Designing a minibinder against a Porphyromonas conserved domain protein

A site that mixes exposed backbone, nonpolar patches and charged side chains poses a problem of compensation. Every polar group that a binder covers loses its water and needs a new partner, while every nonpolar patch needs a side chain of matching shape. The target here, a conserved domain protein from Porphyromonas, offered such a site, and the binder was a 63-residue miniprotein. All structures and binding effects were predicted by computer rather than measured.

Target sequence: MEKVHYAAIDVGSNAVRLLIKCVNSEGMEEPLSKVLIMRVPIRLGEDSFTKGYIGEEKTDNMVRLMRAYYEMMQIYRVKDYRACATSAMRDASNAEAVIAQIREKTGIHIDIIDGDEEARLVSDNHIEQIISDGGNYIYLDVGGGSTELTIPAAEIFLEVADITGAKTIIAPIVGLADGIIEDLYIRHQSQPS

Starting binder: ENRAFMRLPPSINSEEQLKEALLKAARKLVGDEYEISIEMHVLEKGKRKLFLGKQEITKRKRQ

A model of the two together, with the target as the first chain:
Amino acid sequence: MEKVHYAAIDVGSNAVRLLIKCVNSEGMEEPLSKVLIMRVPIRLGEDSFTKGYIGEEKTDNMVRLMRAYYEMMQIYRVKDYRACATSAMRDASNAEAVIAQIREKTGIHIDIIDGDEEARLVSDNHIEQIISDGGNYIYLDVGGGSTELTIPAAEIFLEVADITGAKTIIAPIVGLADGIIEDLYIRHQSQPS
Amino acid sequence: ENRAFMRLPPSINSEEQLKEALLKAARKLVGDEYEISIEMHVLEKGKRKLFLGKQEITKRKRQ
Repeated sequence: MEKVHYAAIDVGSNAVRLLIKCVNSEGMEEPLSKVLIMRVPIRLGEDSFTKGYIGEEKTDNMVRLMRAYYEMMQIYRVKDYRACATSAMRDASNAEAVIAQIREKTGIHIDIIDGDEEARLVSDNHIEQIISDGGNYIYLDVGGGSTELTIPAAEIFLEVADITGAKTIIAPIVGLADGIIEDLYIRHQSQPS
Repeated sequence: ENRAFMRLPPSINSEEQLKEALLKAARKLVGDEYEISIEMHVLEKGKRKLFLGKQEITKRKRQ
């Protein structure tokens, strides 16, 4: 029996990630297993948060990268995918033109998602199990690390914990791309084959 | 890799408190040549609040 694969593309501020998972056989503890993880540091935030738009160099590299990700998805015969762009693309004045060019040249459609959709994708039942103790939590995502910034995200997390009095820091094992794939998996379970 | 959950003490319960803490922490660790932007959303599930903070730190450029 041929395994079913789903893919997520996370178009972030500091990197563009591809995650491919396959559906596990019956009896496995987890329904999905990671098959491929790719991370390419196209730093859209360097353009978007300083100039307000994404420059031609990064646009060209996005087209090249989306071609590469498309081919990887074809190799794994990915059944369905979703590409989501967050704050850097969302804030860029030319975001829709860049997305249109990528779609034209590669066939990949990138959805710009708002903070509520991002939150939904990240905060599935898995994350709720982690935070089930009745307390308040912050999920903090630190981006914008240019090649010139050498401060590890962990130092920012520790300083925030010091300022707020937080005593517990939990490294998540899931991110946006994982949430996208879980969402796709659930949607396809409800559809007739 | 650049993500974490933190359990907040009861005294920290608002977006404003968290935005201030995030800005203060980042500014302390990076210099004035960096722009710091913060986006935050709140999900309420019963009495619990989950704050979803996204912080971007970029070097200022005029070109």

In the starting model, the binder's first and third strands flanked the target strand running from Tyr137 to Val142. The binder's helix lay against the target helix bearing Glu159, Val160 and Ile163. A script chose the edits, and each trial was compared with the incumbent, the best design up to that point.

Trial 1. As for L8K/K24R, the binder was predicted to end up binding much worse, and the pair was dropped. In a binder loop, Leu8 had packed against target Asn136, Tyr137 and Ile138. Lys8 kept the backbone hydrogen bond to Asn136 but lost the tyrosine. On the binder helix, Arg24 touched target Ile163 as lysine had. A charge in place of a packed leucine was a plausible cost, although the edits were not separated.

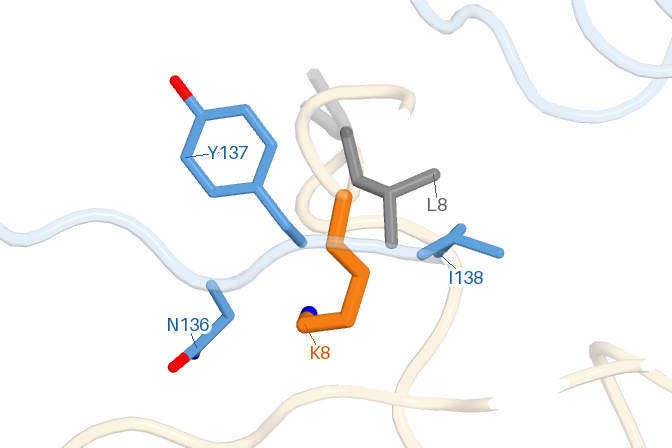
L8K beside target Asn136, Tyr137 and Ile138, with the old side chain gray, the new one orange and target residues blue. Only one of the repeated predictions is pictured each time, with dashes for its possible hydrogen bonds; some don't hold up in repeat predictions, and the text doesn't count them.

Trial 2. F51Y/R60Q came out equivalent to the incumbent in predicted binding and was not kept. In the binder's third strand, Tyr51 preserved phenylalanine's packing on target Ile138 and its backbone bonds to Tyr137 and Tyr139, so the added hydroxyl seemed tolerated. Binder loop position 60 had no lasting contact with the target in either form.

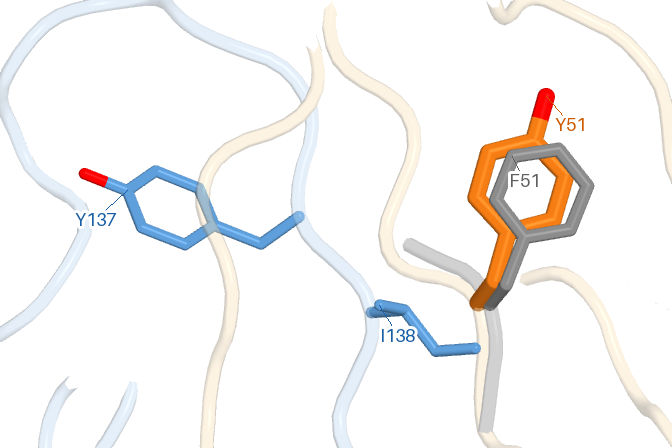
F51Y beside target Tyr137 and Ile138.

Trial 3. Applied to the binder's first strand, R3N/F5L was predicted to be beneficial, and it gave a new incumbent. Binder Arg3 had formed salt bridges with target Asp10 and Asp141, but close to the like charge of target Arg17. Asn3 instead hydrogen-bonded to target Tyr139 and the Ile173 backbone. Binder Leu5 kept its contact with Tyr139 while exchanging target Ile127, Ile131 and Pro172 for Ile130, Tyr137 and Ile170. Relief of repulsion, a better nonpolar fit, or both may have outweighed the lost salt bridges.

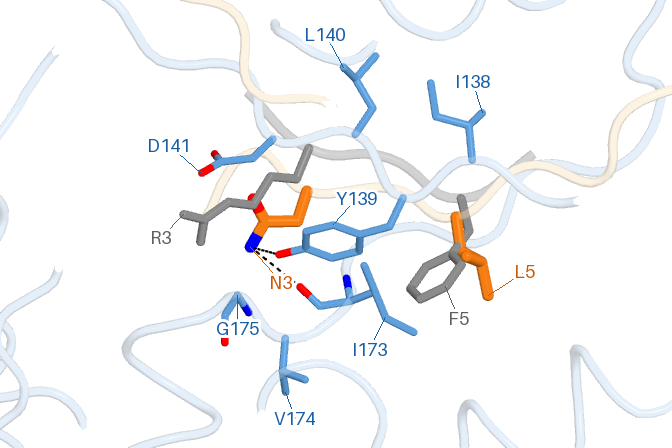
R3N/F5L near target Tyr139, Asp141 and Ile173.

Trial 4. R7K/E39D was binding-neutral in the prediction, and the incumbent stayed. In the binder's first strand, Lys7 reproduced arginine's salt bridge to target Asp133 and its packing on Tyr137, suggesting that either cation could serve. In the second strand, Glu39 had only grazed target Ser87, whereas Asp39 paired with target Arg90. That salt bridge brought no evident net benefit.

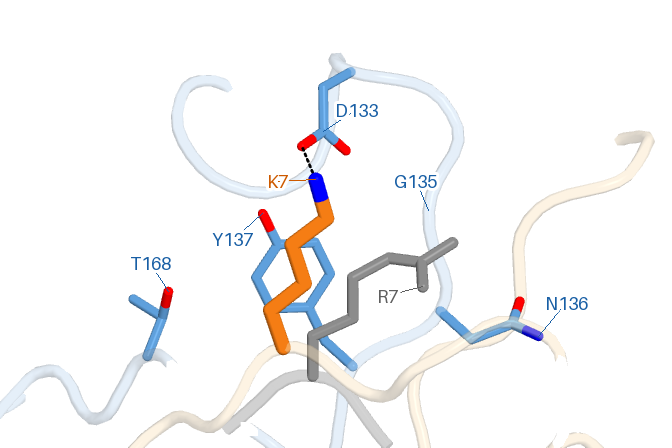
R7K near target Asp133, Tyr137 and Thr168.

Trial 5. With K28S/F51Y, the modelled binder ended up binding about as well as before, and neither edit was retained. On the binder helix, Ser28 gave up lysine's salt bridge to target Glu159 and most of its packing there. Binder Tyr51 again behaved like phenylalanine against target Ile138. The salt bridge appeared dispensable, perhaps because water competes well for exposed charges.

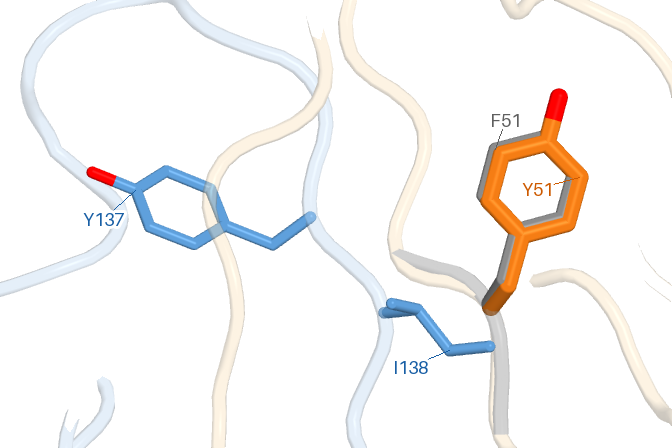
F51Y with target Tyr137 and Ile138.

Trial 6. Set against the incumbent, G53D/I57Q was predicted to be far weaker and was discarded. In the binder's third strand, Gly53 had made backbone bonds to target Tyr139 and Asp141, and Ile57 had packed on target Leu149. The variant could not be placed on the target reliably, so its contacts were unknown. A carboxylate crowded near Asp141, or a polar amide against Leu149, could have been responsible.

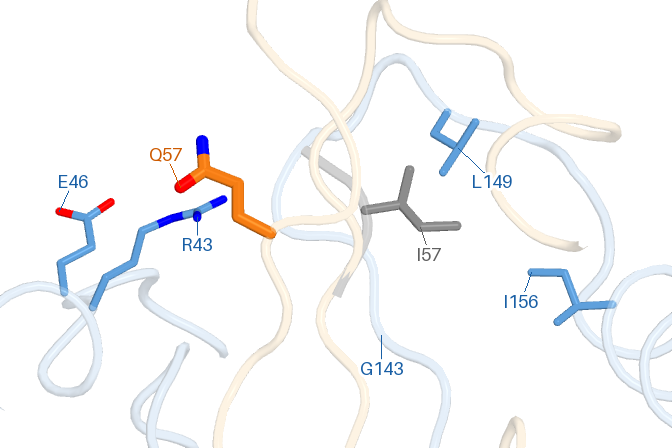
I57Q near target Gly143, Leu149 and Ile156, with the variant laid onto the earlier design's pose.

Trial 7. Applied to this binder, L43P/K59A was predicted to be strongly detrimental and was not carried forward. In the binder's second strand, Leu43 had packed on target Ala119, while Pro43 only brushed Asp116. Proline also lacks the amide hydrogen used in strand pairing, so it may have disturbed the binder's sheet. Binder Ala59 traded a salt bridge with target Glu148 for a backbone bond to Thr147. That bridge had also vanished in trial 5 without evident cost, casting more suspicion on the proline.

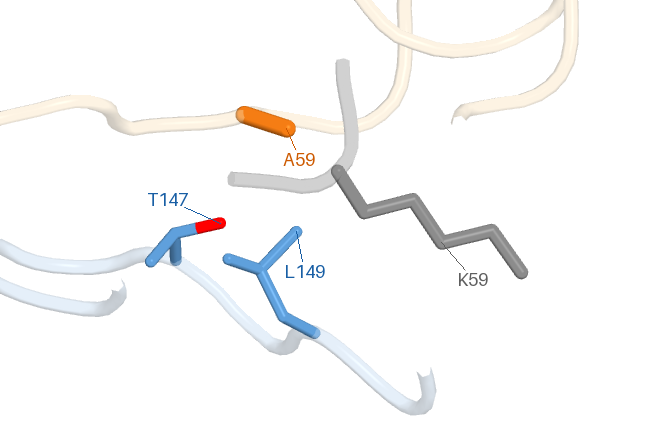
K59A near target Thr147 and Leu149, with the old binder laid onto the new pose.

Trial 8. A4V/R48S was neutral for computed binding, leaving the incumbent in place. In the binder's first strand, Val4 kept alanine's contact with target Phe157 and also reached Ile169. In the third strand, Ser48 kept arginine's hydrogen bond to the target Ile131 backbone and added bonds to Gly134 and Gly135, but no longer packed on Ile131. These changes were apparently minor or offset each other.

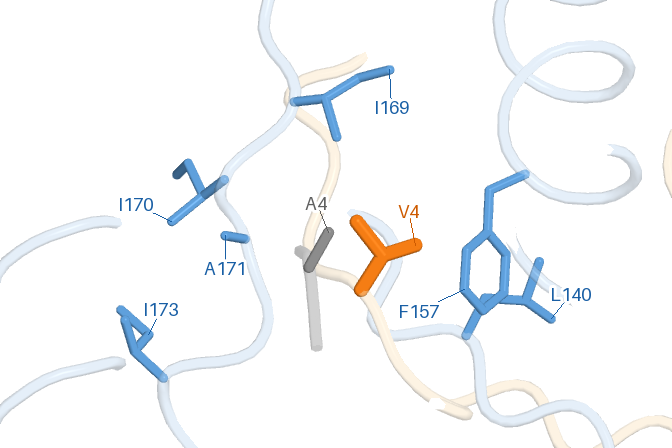
A4V near target Leu140, Phe157 and Ile169.

Trial 9. As for F51M/G53S, predicted binding ended up worse, and the pair was set aside. Both third-strand positions kept their backbone bonds, and binder Met51 and Ser53 each touched target Ile138. The contacts offered little explanation. Flexible methionine may have packed less well than a ring, or serine may have crowded the space that glycine left open.

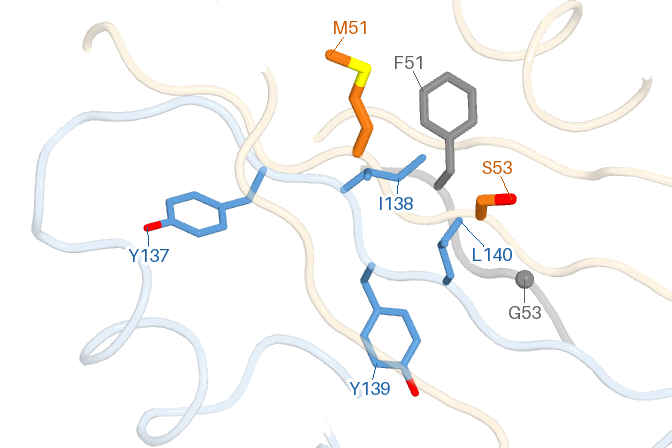
F51M/G53S along target Tyr137, Ile138, Tyr139 and Leu140.

Trial 10. Relative to the incumbent, A4V/E56F was predicted to be stronger, and it took over. Binder Val4 again reached target Ile169. In the third strand, Glu56 had packed only on target Gly143, whereas Phe56 lay against target Ser13, Phe49, Ser87 and Gly144. A ring can cover such a surface without the cost of desolvating a charge. Since A4V had been part of a neutral pair, Phe56 was the likelier contributor, though it was never tested alone.

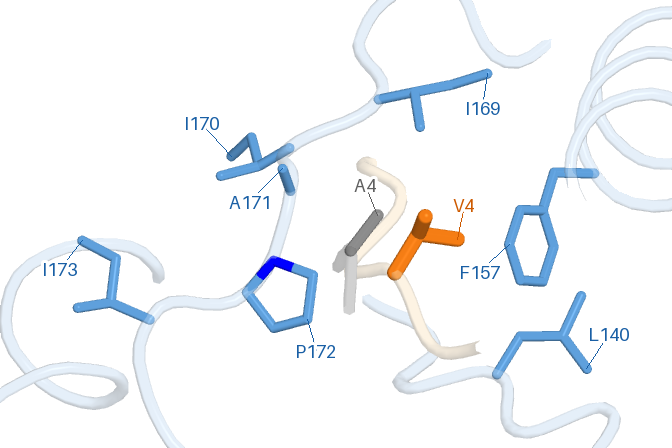
A4V beside target Leu140, Phe157, Ile169 and Ile173.

Trial 11. Applied to the binder's third strand, L52F/G53P was predicted to be severely detrimental and was rejected. Binder Phe52 kept leucine's contacts with target Ala119 and Tyr139, exchanging Glu118 for Val122. Binder Pro53 touched target Ile138 but lost glycine's backbone bonds to Tyr139 and Asp141. Proline cannot donate a backbone hydrogen bond, so broken strand pairing was the natural inference, with the larger ring a possible further cost.

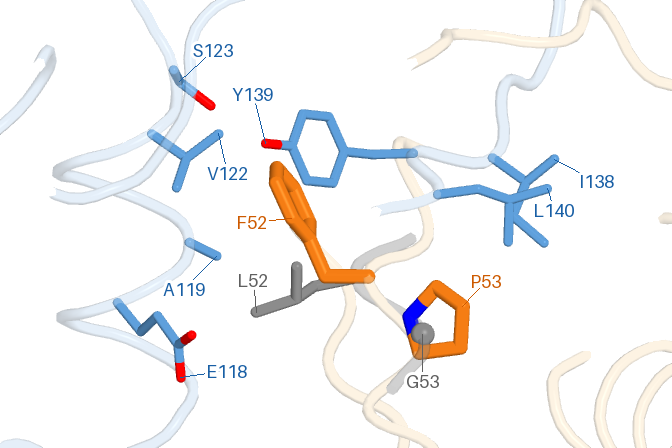
L52F/G53P near target Ala119, Val122, Ile138 and Tyr139.

Trial 12. K49R/K54R was a predicted loss for binding, and the incumbent remained. In the binder's third strand, Arg49 made the same backbone bonds to target Asn136 and Tyr137 as lysine. Binder Arg54 kept the salt bridge to target Glu118 but lost the packing on it, along with hydrogen bonds to Thr86 and Ser87. Lysine's compact ammonium group may have suited this polar spot better than a broad guanidinium.

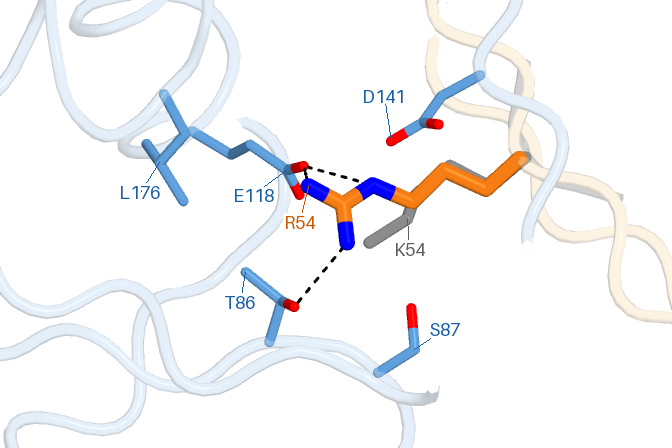
K54R near target Thr86, Ser87 and Glu118.

Trial 13. With K24R/A25E, the binder was expected to end up binding far worse, and both helix edits were dropped. Binder Ala25 had nestled against target Glu159 and Val160. Glu25 lost the valine and brought a negative charge close to Glu159, which suggested repulsion and crowding. Binder Arg24 retained little contact with target Ile163 and, having also been present in trial 1, could not be cleared.

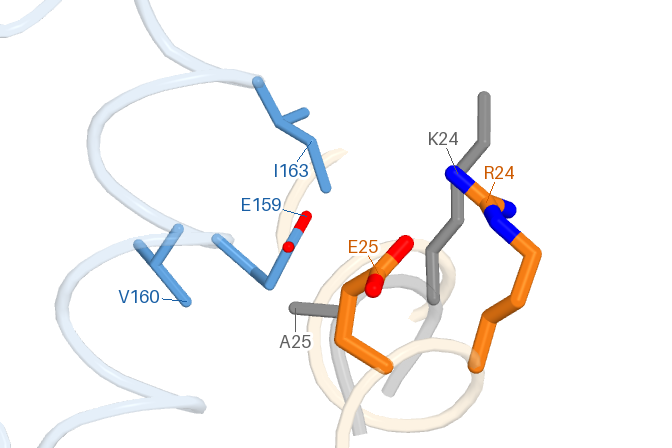
K24R/A25E facing target Glu159, Val160 and Ile163.

Trial 14. Compared with the incumbent, L8N/L22V was much weaker in predicted binding and was not adopted. Binder Asn8 kept its backbone bond to target Asn136 but lost leucine's packing on Asn136, Tyr137 and Ile138. On the binder helix, the shorter Val22 still touched target Val160 but no longer reached Leu140, and the binder's position shifted. Together with trial 1, this suggested that position 8 needed nonpolar bulk, though Val22 may have shared the blame.

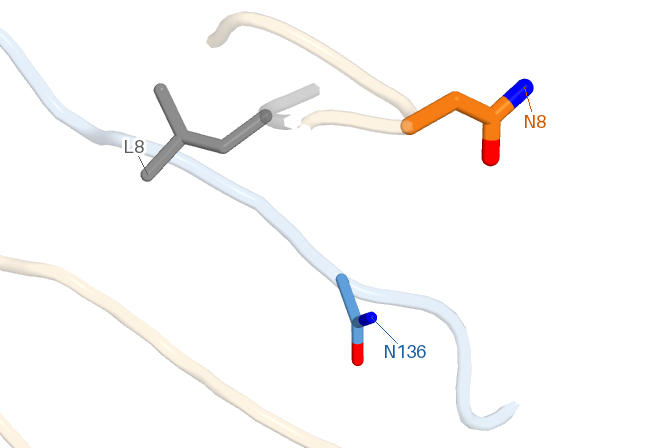
L8N beside target Asn136, with the old binder laid onto the new pose.

Trial 15. Applied to this binder, R7Q/Q55R was predicted to be highly detrimental and was discarded. Binder Gln7 reduced the salt bridge with target Asp133 to a hydrogen bond, whereas the lysine tolerated in trial 4 had preserved it. In the third strand, Arg55 lost glutamine's backbone bond to target Asp141 and its packing on Val142, touching Ile156 instead. Either the missing charge or the loosened strand could have explained the result.

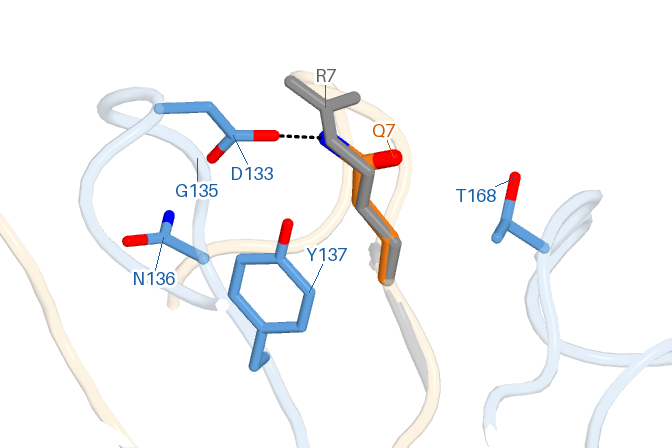
R7Q near target Asp133, Tyr137 and Thr168.

Trial 16. K28L/L50F was a predicted gain for binding and became the incumbent. On the binder helix, Leu28 packed on target Glu159 without lysine's salt bridge, which trial 5 had suggested was expendable. In the third strand, Phe50 kept leucine's contact with target Ser123 and exchanged Tyr137 for Tyr139. Binder Lys45 also gained a salt bridge with target Asp124. Better nonpolar packing was a reasonable inference, but the credit could not be divided between the edits.

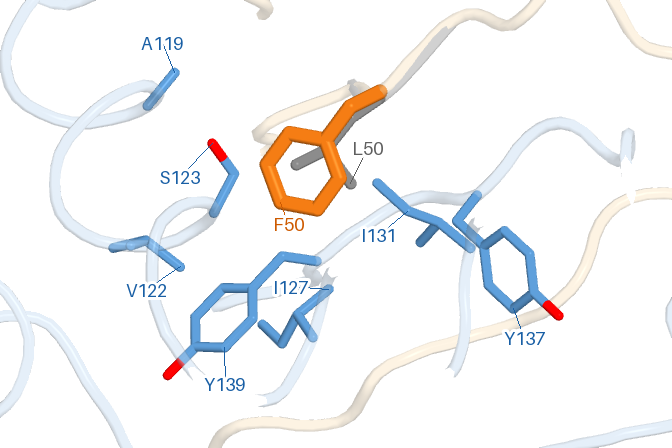
L50F near target Ser123, Tyr137 and Tyr139.

Trial 17. As for R7K/R48A, the binder was predicted to bind about as well as before, so the incumbent stood. Binder Lys7 again held the salt bridge to target Asp133. Binder Ala48 lost arginine's hydrogen bond and packing with target Ile131, keeping only the contact with Gly134. As in trial 8, a long side chain at position 48 appeared unnecessary.

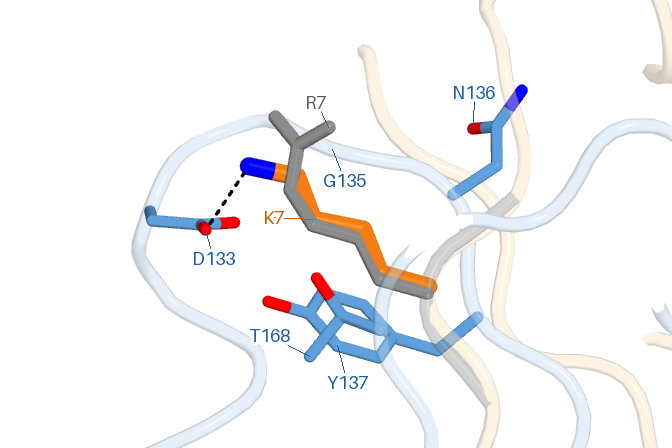
R7K beside target Asp133, Tyr137 and Thr168.

The best design overall came from trial 16 and carried R3N/A4V/F5L/K28L/L50F/E56F. It was predicted to bind far better than the starting binder, and its interface was modelled with confidence.

Final binder: ENNVLMRLPPSINSEEQLKEALLKAARLLVGDEYEISIEMHVLEKGKRKFFLGKQFITKRKRQ

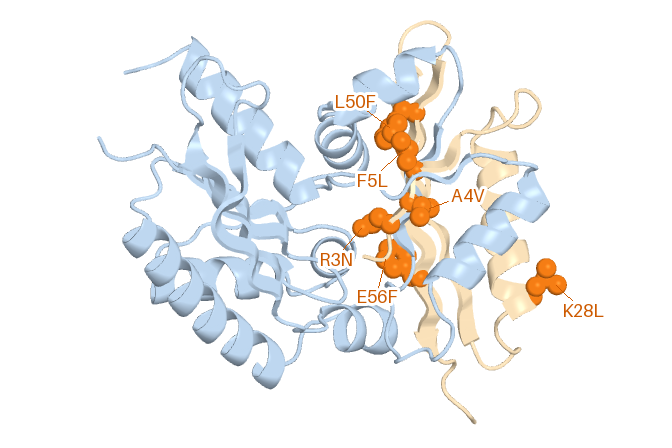
The whole final complex, with the target pale blue, the binder pale orange and the side chains that differ from the start as orange spheres.

The predictions favored a binder that paired its backbone with target Tyr137 to Val142 from both sides, through binder positions 2 to 8 and 49 to 55, and added nonpolar packing around that framework. The preferred binder residues were leucine at 5 and 8, an aromatic ring at 51 against target Ile138, and phenylalanine at 50 and 56 against target Tyr139 and Phe49, respectively. On the helix, the favored set was Leu22 reaching target Leu140, a small Ala25 against Val160, and Leu28 against Glu159. Because edits came in pairs, each preference remained an inference.

Among the binder's polar positions, the predictions favored a cation at 7 for target Asp133, lysine at 54 for target Glu118 and Ser87, and neutral asparagine at 3, while positions 48 and 60 were permissive. They disfavored designs with proline in the binder's strands, any tested replacement for Gly53, polar residues at 8 or 57, arginine at 24 or 55, or an acid at 25 facing target Glu159.